User: What surface of Faecalicoccus acylphosphatase does this 72-residue minibinder cover?

Target: MHFFNHHSQNMKSTSSSSIRKQIRFTGIVQGVGFRFLVQQLANQYHISGWVQNQWDGSVIAQLQGEPDAINKLIEKLYEDHYIQIDEMKQETIPIQMETGFRVRY

Starting binder: SFAGMTVEEIEARVREEFRQSDDPRITRARLKSKLRRLPDGTPEQRAMKERIERLIEELSAQRRAELAAAAQ

Here is the predicted structure of the unmutated complex.
């Protein structure tokens, strides 16, 4: 009989159902708490990766986790009243061995 | 952006967005965000926004049902 250990190591962002997306956000996305909100939601939904402001005023995020969790994070970003997302370009990229979520500078 | 569009043009855009949507919850949230940016200082503007919001909710529910049925 197989016993599944619920204290097992972190498998959240590298489980067999995880995907990784790179997303570029344009609009009013810098100076409005955007990166902090992304980090908060990523931690809440067990999404790993990073978010970073760009030279041109856009923000790039890499989000790795369950597809439904990533979609929920994106939904919540649109619900914020201070952030204005004008365009969101996304692509699926290879899974990486990464845990946690960080703001990159 | 919905700026400068007639209510009929916005409704057409909303229908097309949902027709092609694989993620209706995201499409709904995005379109409501765009709608929120339109002015609402007059009764006519508020009535227009209410009409479009009702359409967004209806089409979101319809698209979610379509995708659920297709997955069965």
């Amino acid at each position: 009989m197989h016993f599944f250990n619920h204290h097992s190591q972190n498998m959240k962002s590298t489980s067999s159902s995880s995907i990784r997306k790179q997303i570029r956000f344009t609009g009013i996305v810098q100076g409005v708490g955007f990166r902090f909100l992304v980090q908060q939601l990523a931690n809440q939904y067990h999404i790993s990766g990073w978010v970073q402001n760009q030279w041109d005023g856009s923000v790039i995020a890499q989000l790795q986790g369950e597809p439904d969790a990533i979609n929920k994070l994106i939904e919540k970003l649109y619900e914020d009243h201070y952030i204005q997302i004008d365009e969101m370009k996304q692509e699926t990229i290879p899974i990486q061995m990464e845990t946690g979520f960080r703001v990159r500078y | 952006s919905f700026a400068g569009m007639t209510v009929e043009e916005i409704e057409a855009r909303v229908r097309e967005e949902f027709r092609q949507s694989d993620d209706p919850r995201i499409t709904r949230a995005r379109l409501k965000s765009k709608l929120r940016r339109l002015p609402d200082g007059t009764p006519e503007q508020r009535a227009m926004k209410e009409r479009i919001e009702r359409l967004i909710e209806e089409l979101s529910a319809q698209r979610r049902a379509e995708l659920a049925a297709a997955a069965q």

Model: It covers a target helix bearing Asn71, Ile74, Glu75 and Tyr78, the loop at Asp80 and His81, and the strand around Gln84.

Binder Asp23, in a loop, hydrogen-bonds to Asn71. Along the binder's second helix, Ile26 rests against Asn71 and Ile74, Ala29 against Glu75 and Tyr78, and Arg30 against Tyr78. Further along, binder Arg36 meets His81 and hydrogen-bonds to the backbone of Tyr78 and Asp80. Binder Arg37 touches Gln84, hydrogen-bonds to the Ile85 backbone and forms a salt bridge with Asp86.

All structures and outcomes here are computed, and none is confirmed by experiment.

User: What does editing the binder to Arg30Val/Arg37Ala do?

Model: The design ranks far lower than the start, and the model cannot place it reliably. Alanine cannot reproduce Arg37's bonds to target Ile85 and Asp86, and valine may not reach target Tyr78, so either edit could be responsible.

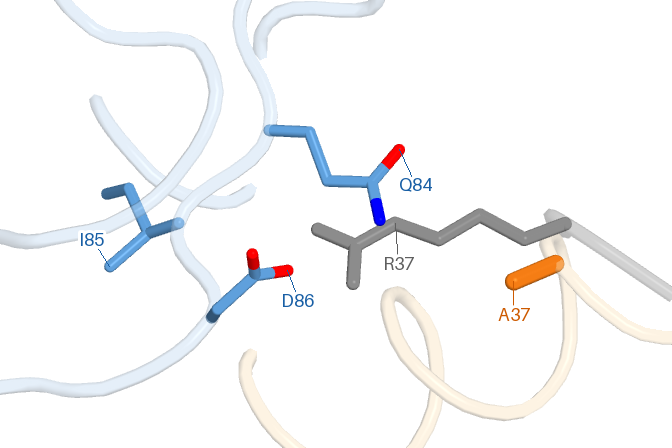
Arg37Ala near target Gln84, Ile85 and Asp86, with the old side chain gray, the new one orange and the target blue. Throughout, dashed lines are the polar contacts of just the one model drawn; the text goes by what most predictions agree on, which may be fewer bonds.

User: And Arg25Met/Ala29Gly?

Model: It comes out far behind in the prediction, with no dependable binding geometry. Binder Arg25 only grazes target Glu75, whereas Ala29 sits against Glu75 and Tyr78. Glycine removes that methyl group and may loosen the helix.

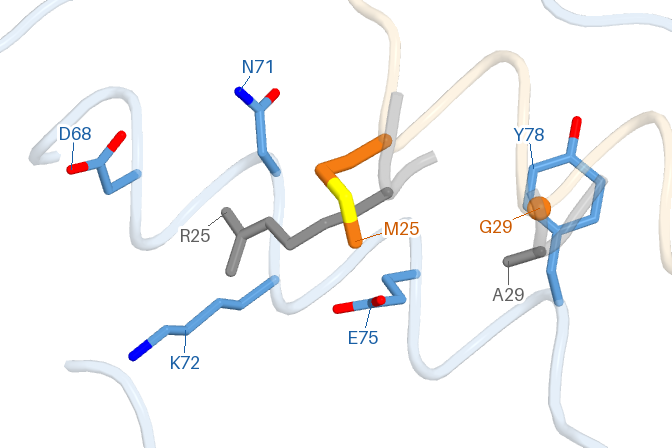
Ala29Gly and Arg25Met near target Asn71, Glu75 and Tyr78.

User: How does Arg25Ala/Arg30Tyr/Arg36Glu fare?

Model: It is predicted to be strongly deleterious, and its placement is uncertain. Glutamate cannot donate Arg36's hydrogen bonds to the target backbone, and its charge probably suits this acidic surface poorly.

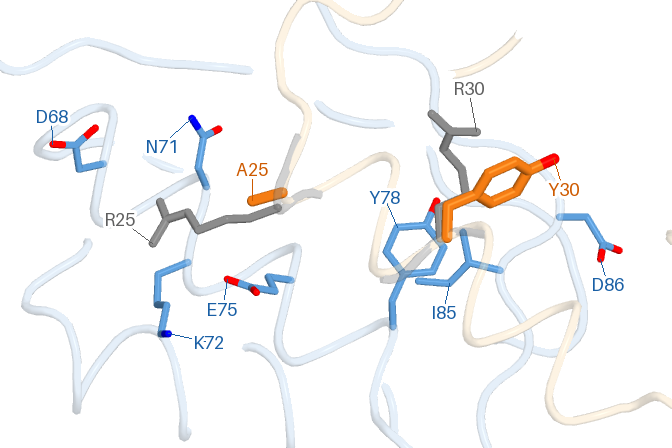
Arg30Tyr and Arg25Ala near target Glu75 and Tyr78.

User: What about Asp23Gln/Ala29His/Arg30Met?

Model: By the model, it is much less likely to bind. No clear complex emerges, but histidine may crowd target Glu75 and Tyr78, while methionine removes a positive charge nearby.

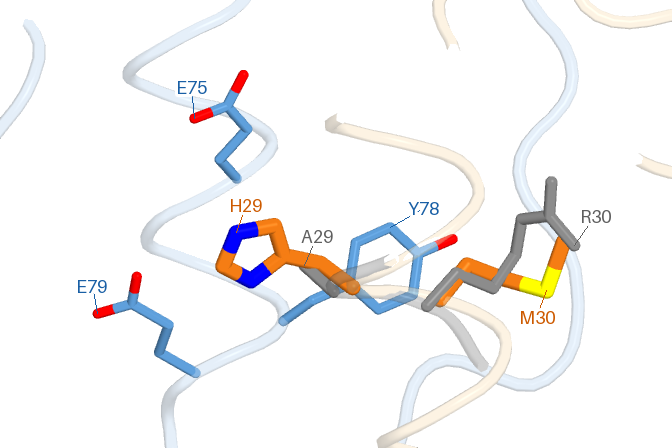
Ala29His and Arg30Met beside target Glu75, Tyr78 and Glu79.

User: What happens with Asp23Leu/Arg30Val/Arg37Leu?

Model: It ranks far lower and finds no convincing position. These hydrophobic side chains cannot supply the original polar links to target Asn71, Ile85 and Asp86, which may contribute.

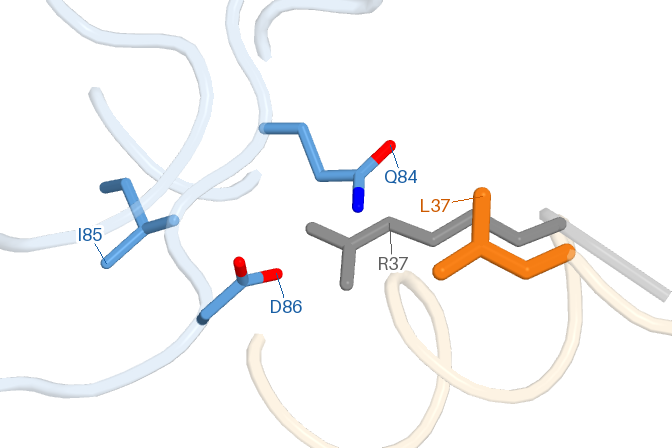
Arg37Leu beside target Gln84, Ile85 and Asp86.

User: And Ile26Glu/Arg30Phe/Arg36Gln?

Model: The prediction puts it far behind, leaving its contacts unresolved. Glutamate would bring a charge to where Ile26 covers the target's nonpolar Ile74, and glutamine may be too short to replace Arg36.

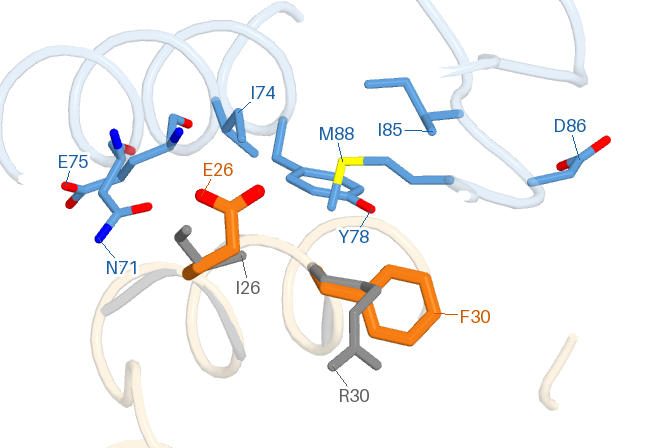
Ile26Glu and Arg30Phe, overlaid on the earlier pose, near target Ile74 and Tyr78.

User: What does Arg36Asn/Arg37Trp do?

Model: This design ranks much lower. Binder Asn36 loses the hydrogen bonds to target Tyr78 and Asp80 and only brushes His81. Binder Trp37 still meets target Gln84 but gives up Ile85 and Asp86. A new contact between binder Ser33 and target Tyr78 apparently cannot compensate for the lost polar bonds.

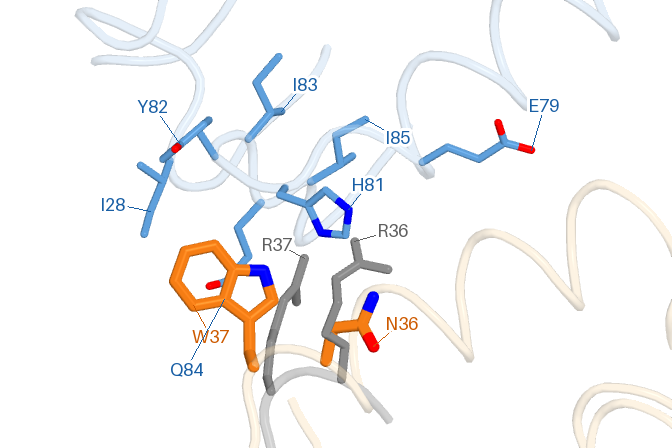
Arg37Trp and Arg36Asn near target His81, Gln84 and Ile85.

User: How about Ala3Glu/Arg25Gln/Ala29Leu?

Model: It is predicted to be highly deleterious, with no trustworthy arrangement. Of the three binder residues replaced, only Ala29 sits firmly on the target, so leucine's bulk is my main suspect.

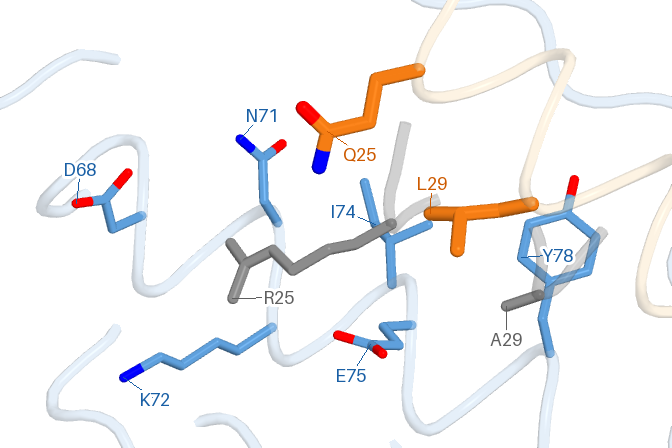
Ala29Leu and Arg25Gln near target Asn71, Glu75 and Tyr78.

User: And Ile26Leu/Ala29Leu/Arg30Ile?

Model: Binding is far less likely, by the model, and the docking is unclear. All three edits reshape the face that meets target Ile74, Glu75 and Tyr78, suggesting that hydrophobicity alone is not enough there.

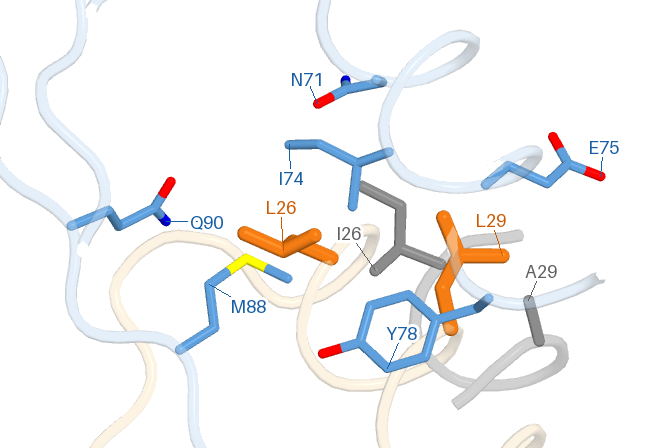
Ile26Leu and Ala29Leu beside target Ile74, Glu75 and Tyr78.

User: What about Asp23Asn/Ile26Val/Arg30Leu?

Model: It ranks lower than the start. Binder Asn23 keeps the hydrogen bond to target Asn71 and also leans against it, Val26 still meets Asn71 and Ile74, and Leu30 still meets Tyr78. The contacts don't explain the decline.

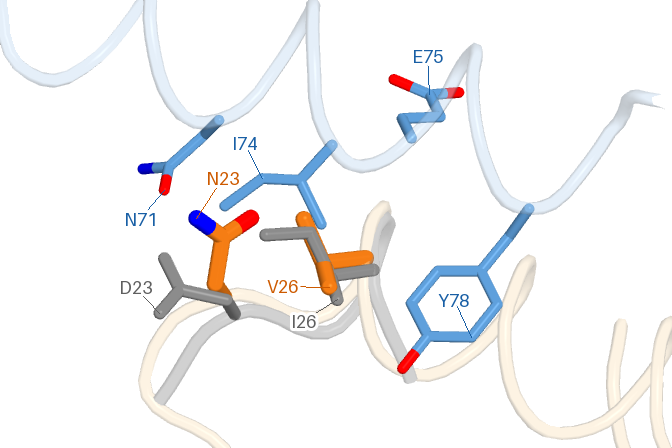
Ile26Val and Asp23Asn near target Asn71 and Ile74.

User: How does Ala29Leu/Asp40Ser/Glu58Ala compare?

Model: It falls far behind in the prediction, without a reliable complex. Binder Asp40, in a loop, and Glu58, in the third helix, have no lasting target contact. That points toward crowding at position 29, though indirect effects remain possible.

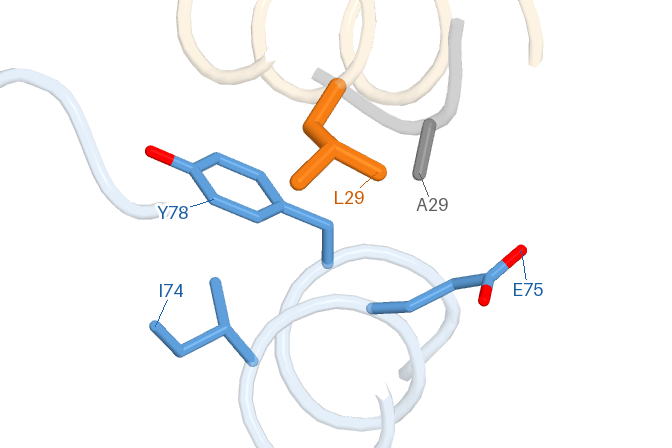
Ala29Leu beside target Ile74, Glu75 and Tyr78.

User: And Arg25Gly/Gly41Ser?

Model: It ranks higher and becomes the running best, so both edits carry forward. Binder position 25 still only skims target Glu75, and loop position 41 still makes no steady contact, so neither site's contacts explain the gain. In this design, binder Ala29 rests on target Glu75 alone, and Arg37 hydrogen-bonds to target Gln84 in place of its links to Ile85 and Asp86.

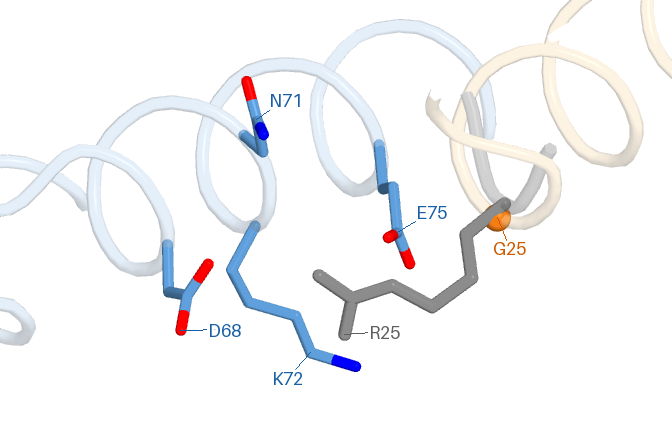
Arg25Gly near target Asp68, Asn71, Lys72 and Glu75.

User: What does Ala29Leu/Arg37Asn do on that background?

Model: It ranks far below the running best and cannot be positioned with confidence. Leucine may crowd target Glu75, while asparagine may fall short of target Gln84.

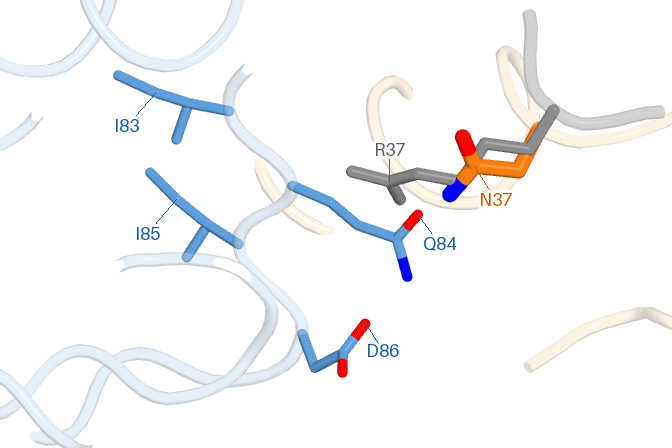
Arg37Asn near target Gln84, Ile85 and Asp86.

User: How about Asp23Lys/Ala29Trp/Arg30Val?

Model: The predicted effect is strongly deleterious, leaving the interface undefined. Tryptophan probably cannot fit where alanine meets target Glu75, and the other edits may disturb contacts with target Asn71 and Tyr78.

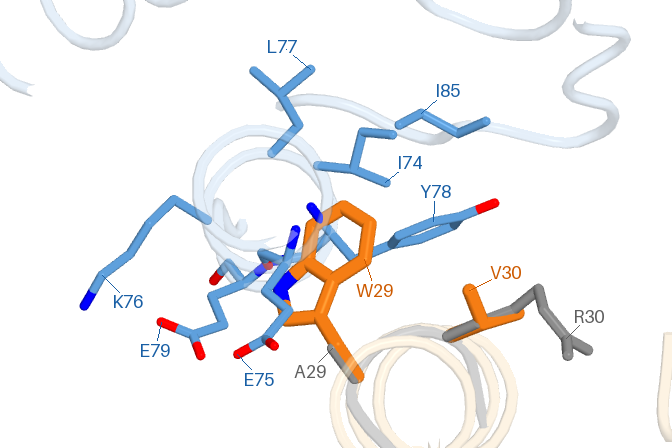
Ala29Trp and Arg30Val, overlaid on the earlier pose, near target Glu75 and Tyr78.

User: And Gly25Ser/Ile26Lys?

Model: The model finds it much less likely to bind and settles on no placement. Binder position 25 hardly reaches the target, so the likelier cause is a charged lysine replacing isoleucine against target Ile74.

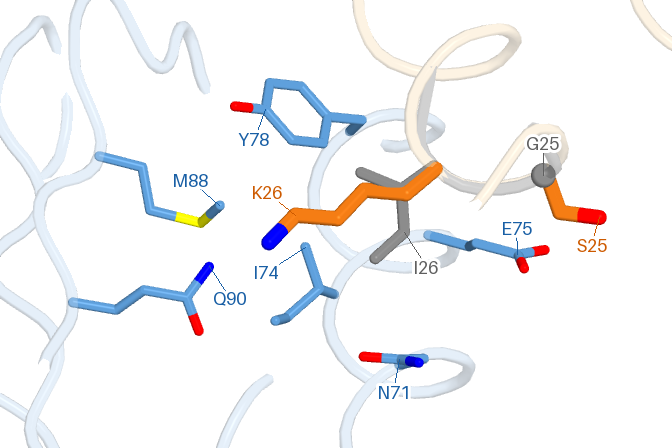
Ile26Lys and Gly25Ser, overlaid on the earlier pose, near target Asn71, Ile74 and Glu75.

User: What happens with Ala29Val/Arg30Thr?

Model: It comes out far behind in the prediction. Both new side chains touch target Tyr78, and Val29 keeps the Glu75 contact. However, binder Arg36 loses target Asp80 and His81, and Arg37 moves its hydrogen bond from target Gln84 to the Ile85 backbone. The two beta-branched residues may shift the helix, disturbing contacts two turns away.

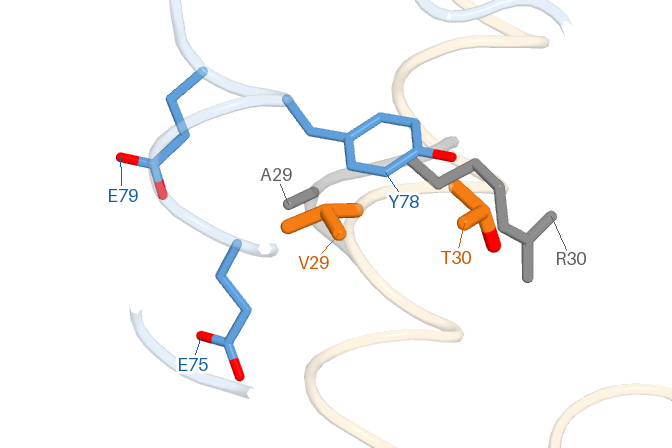
Ala29Val and Arg30Thr beside target Glu75, Tyr78 and Glu79.

User: And Asp23Thr/Arg30Lys/Glu53Ser?

Model: It is predicted to be strongly beneficial and becomes the running best. Binder Thr23 gives up the hydrogen bond to target Asn71 and only grazes it, Lys30 keeps the contact with target Tyr78, and Ala29 regains its own. Position 53, in the binder's third helix, remains without a steady contact. Removing two negative charges may suit the acidic target surface, but no single edit can be credited.

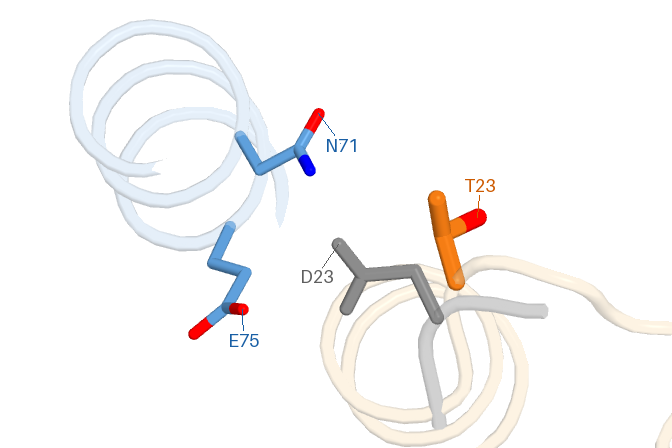
Asp23Thr near target Asn71 and Glu75.

User: Which design is best overall?

Model: The one carrying Asp23Thr/Arg25Gly/Arg30Lys/Gly41Ser/Glu53Ser. It ranks far higher than the start, and its interface is confidently predicted.

Final binder: SFAGMTVEEIEARVREEFRQSDTPGITRAKLKSKLRRLPDSTPEQRAMKERISRLIEELSAQRRAELAAAAQ

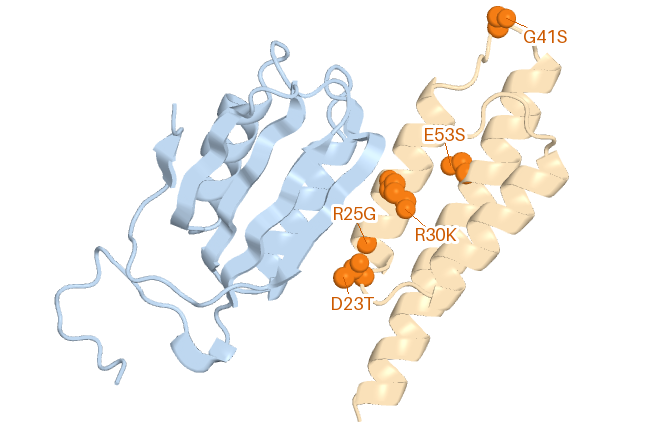
The final complex, with the target pale blue, the binder pale orange and side chains that differ from the start as orange spheres.

User: So what does this target want from a binder?

Model: The predictions favor an interface carried by one helix face, though edits always come in groups, so each preference is an inference. Binder position 26 suits a nonpolar isoleucine against target Asn71 and Ile74. Position 29 suits a small alanine against Glu75 and Tyr78, and position 30 a long, positive lysine or arginine along Tyr78. Binder Arg36 supplies hydrogen bonds to the target backbone at Tyr78 and Asp80 while touching His81, and Arg37 lies against Gln84. The starting hydrogen bond to target Asn71 and salt bridge to Asp86 appear dispensable.

On the binder, the predictions disfavor charge at 26, glycine or anything larger than alanine at 29, uncharged replacements at 30, and giving up the arginines at 36 and 37.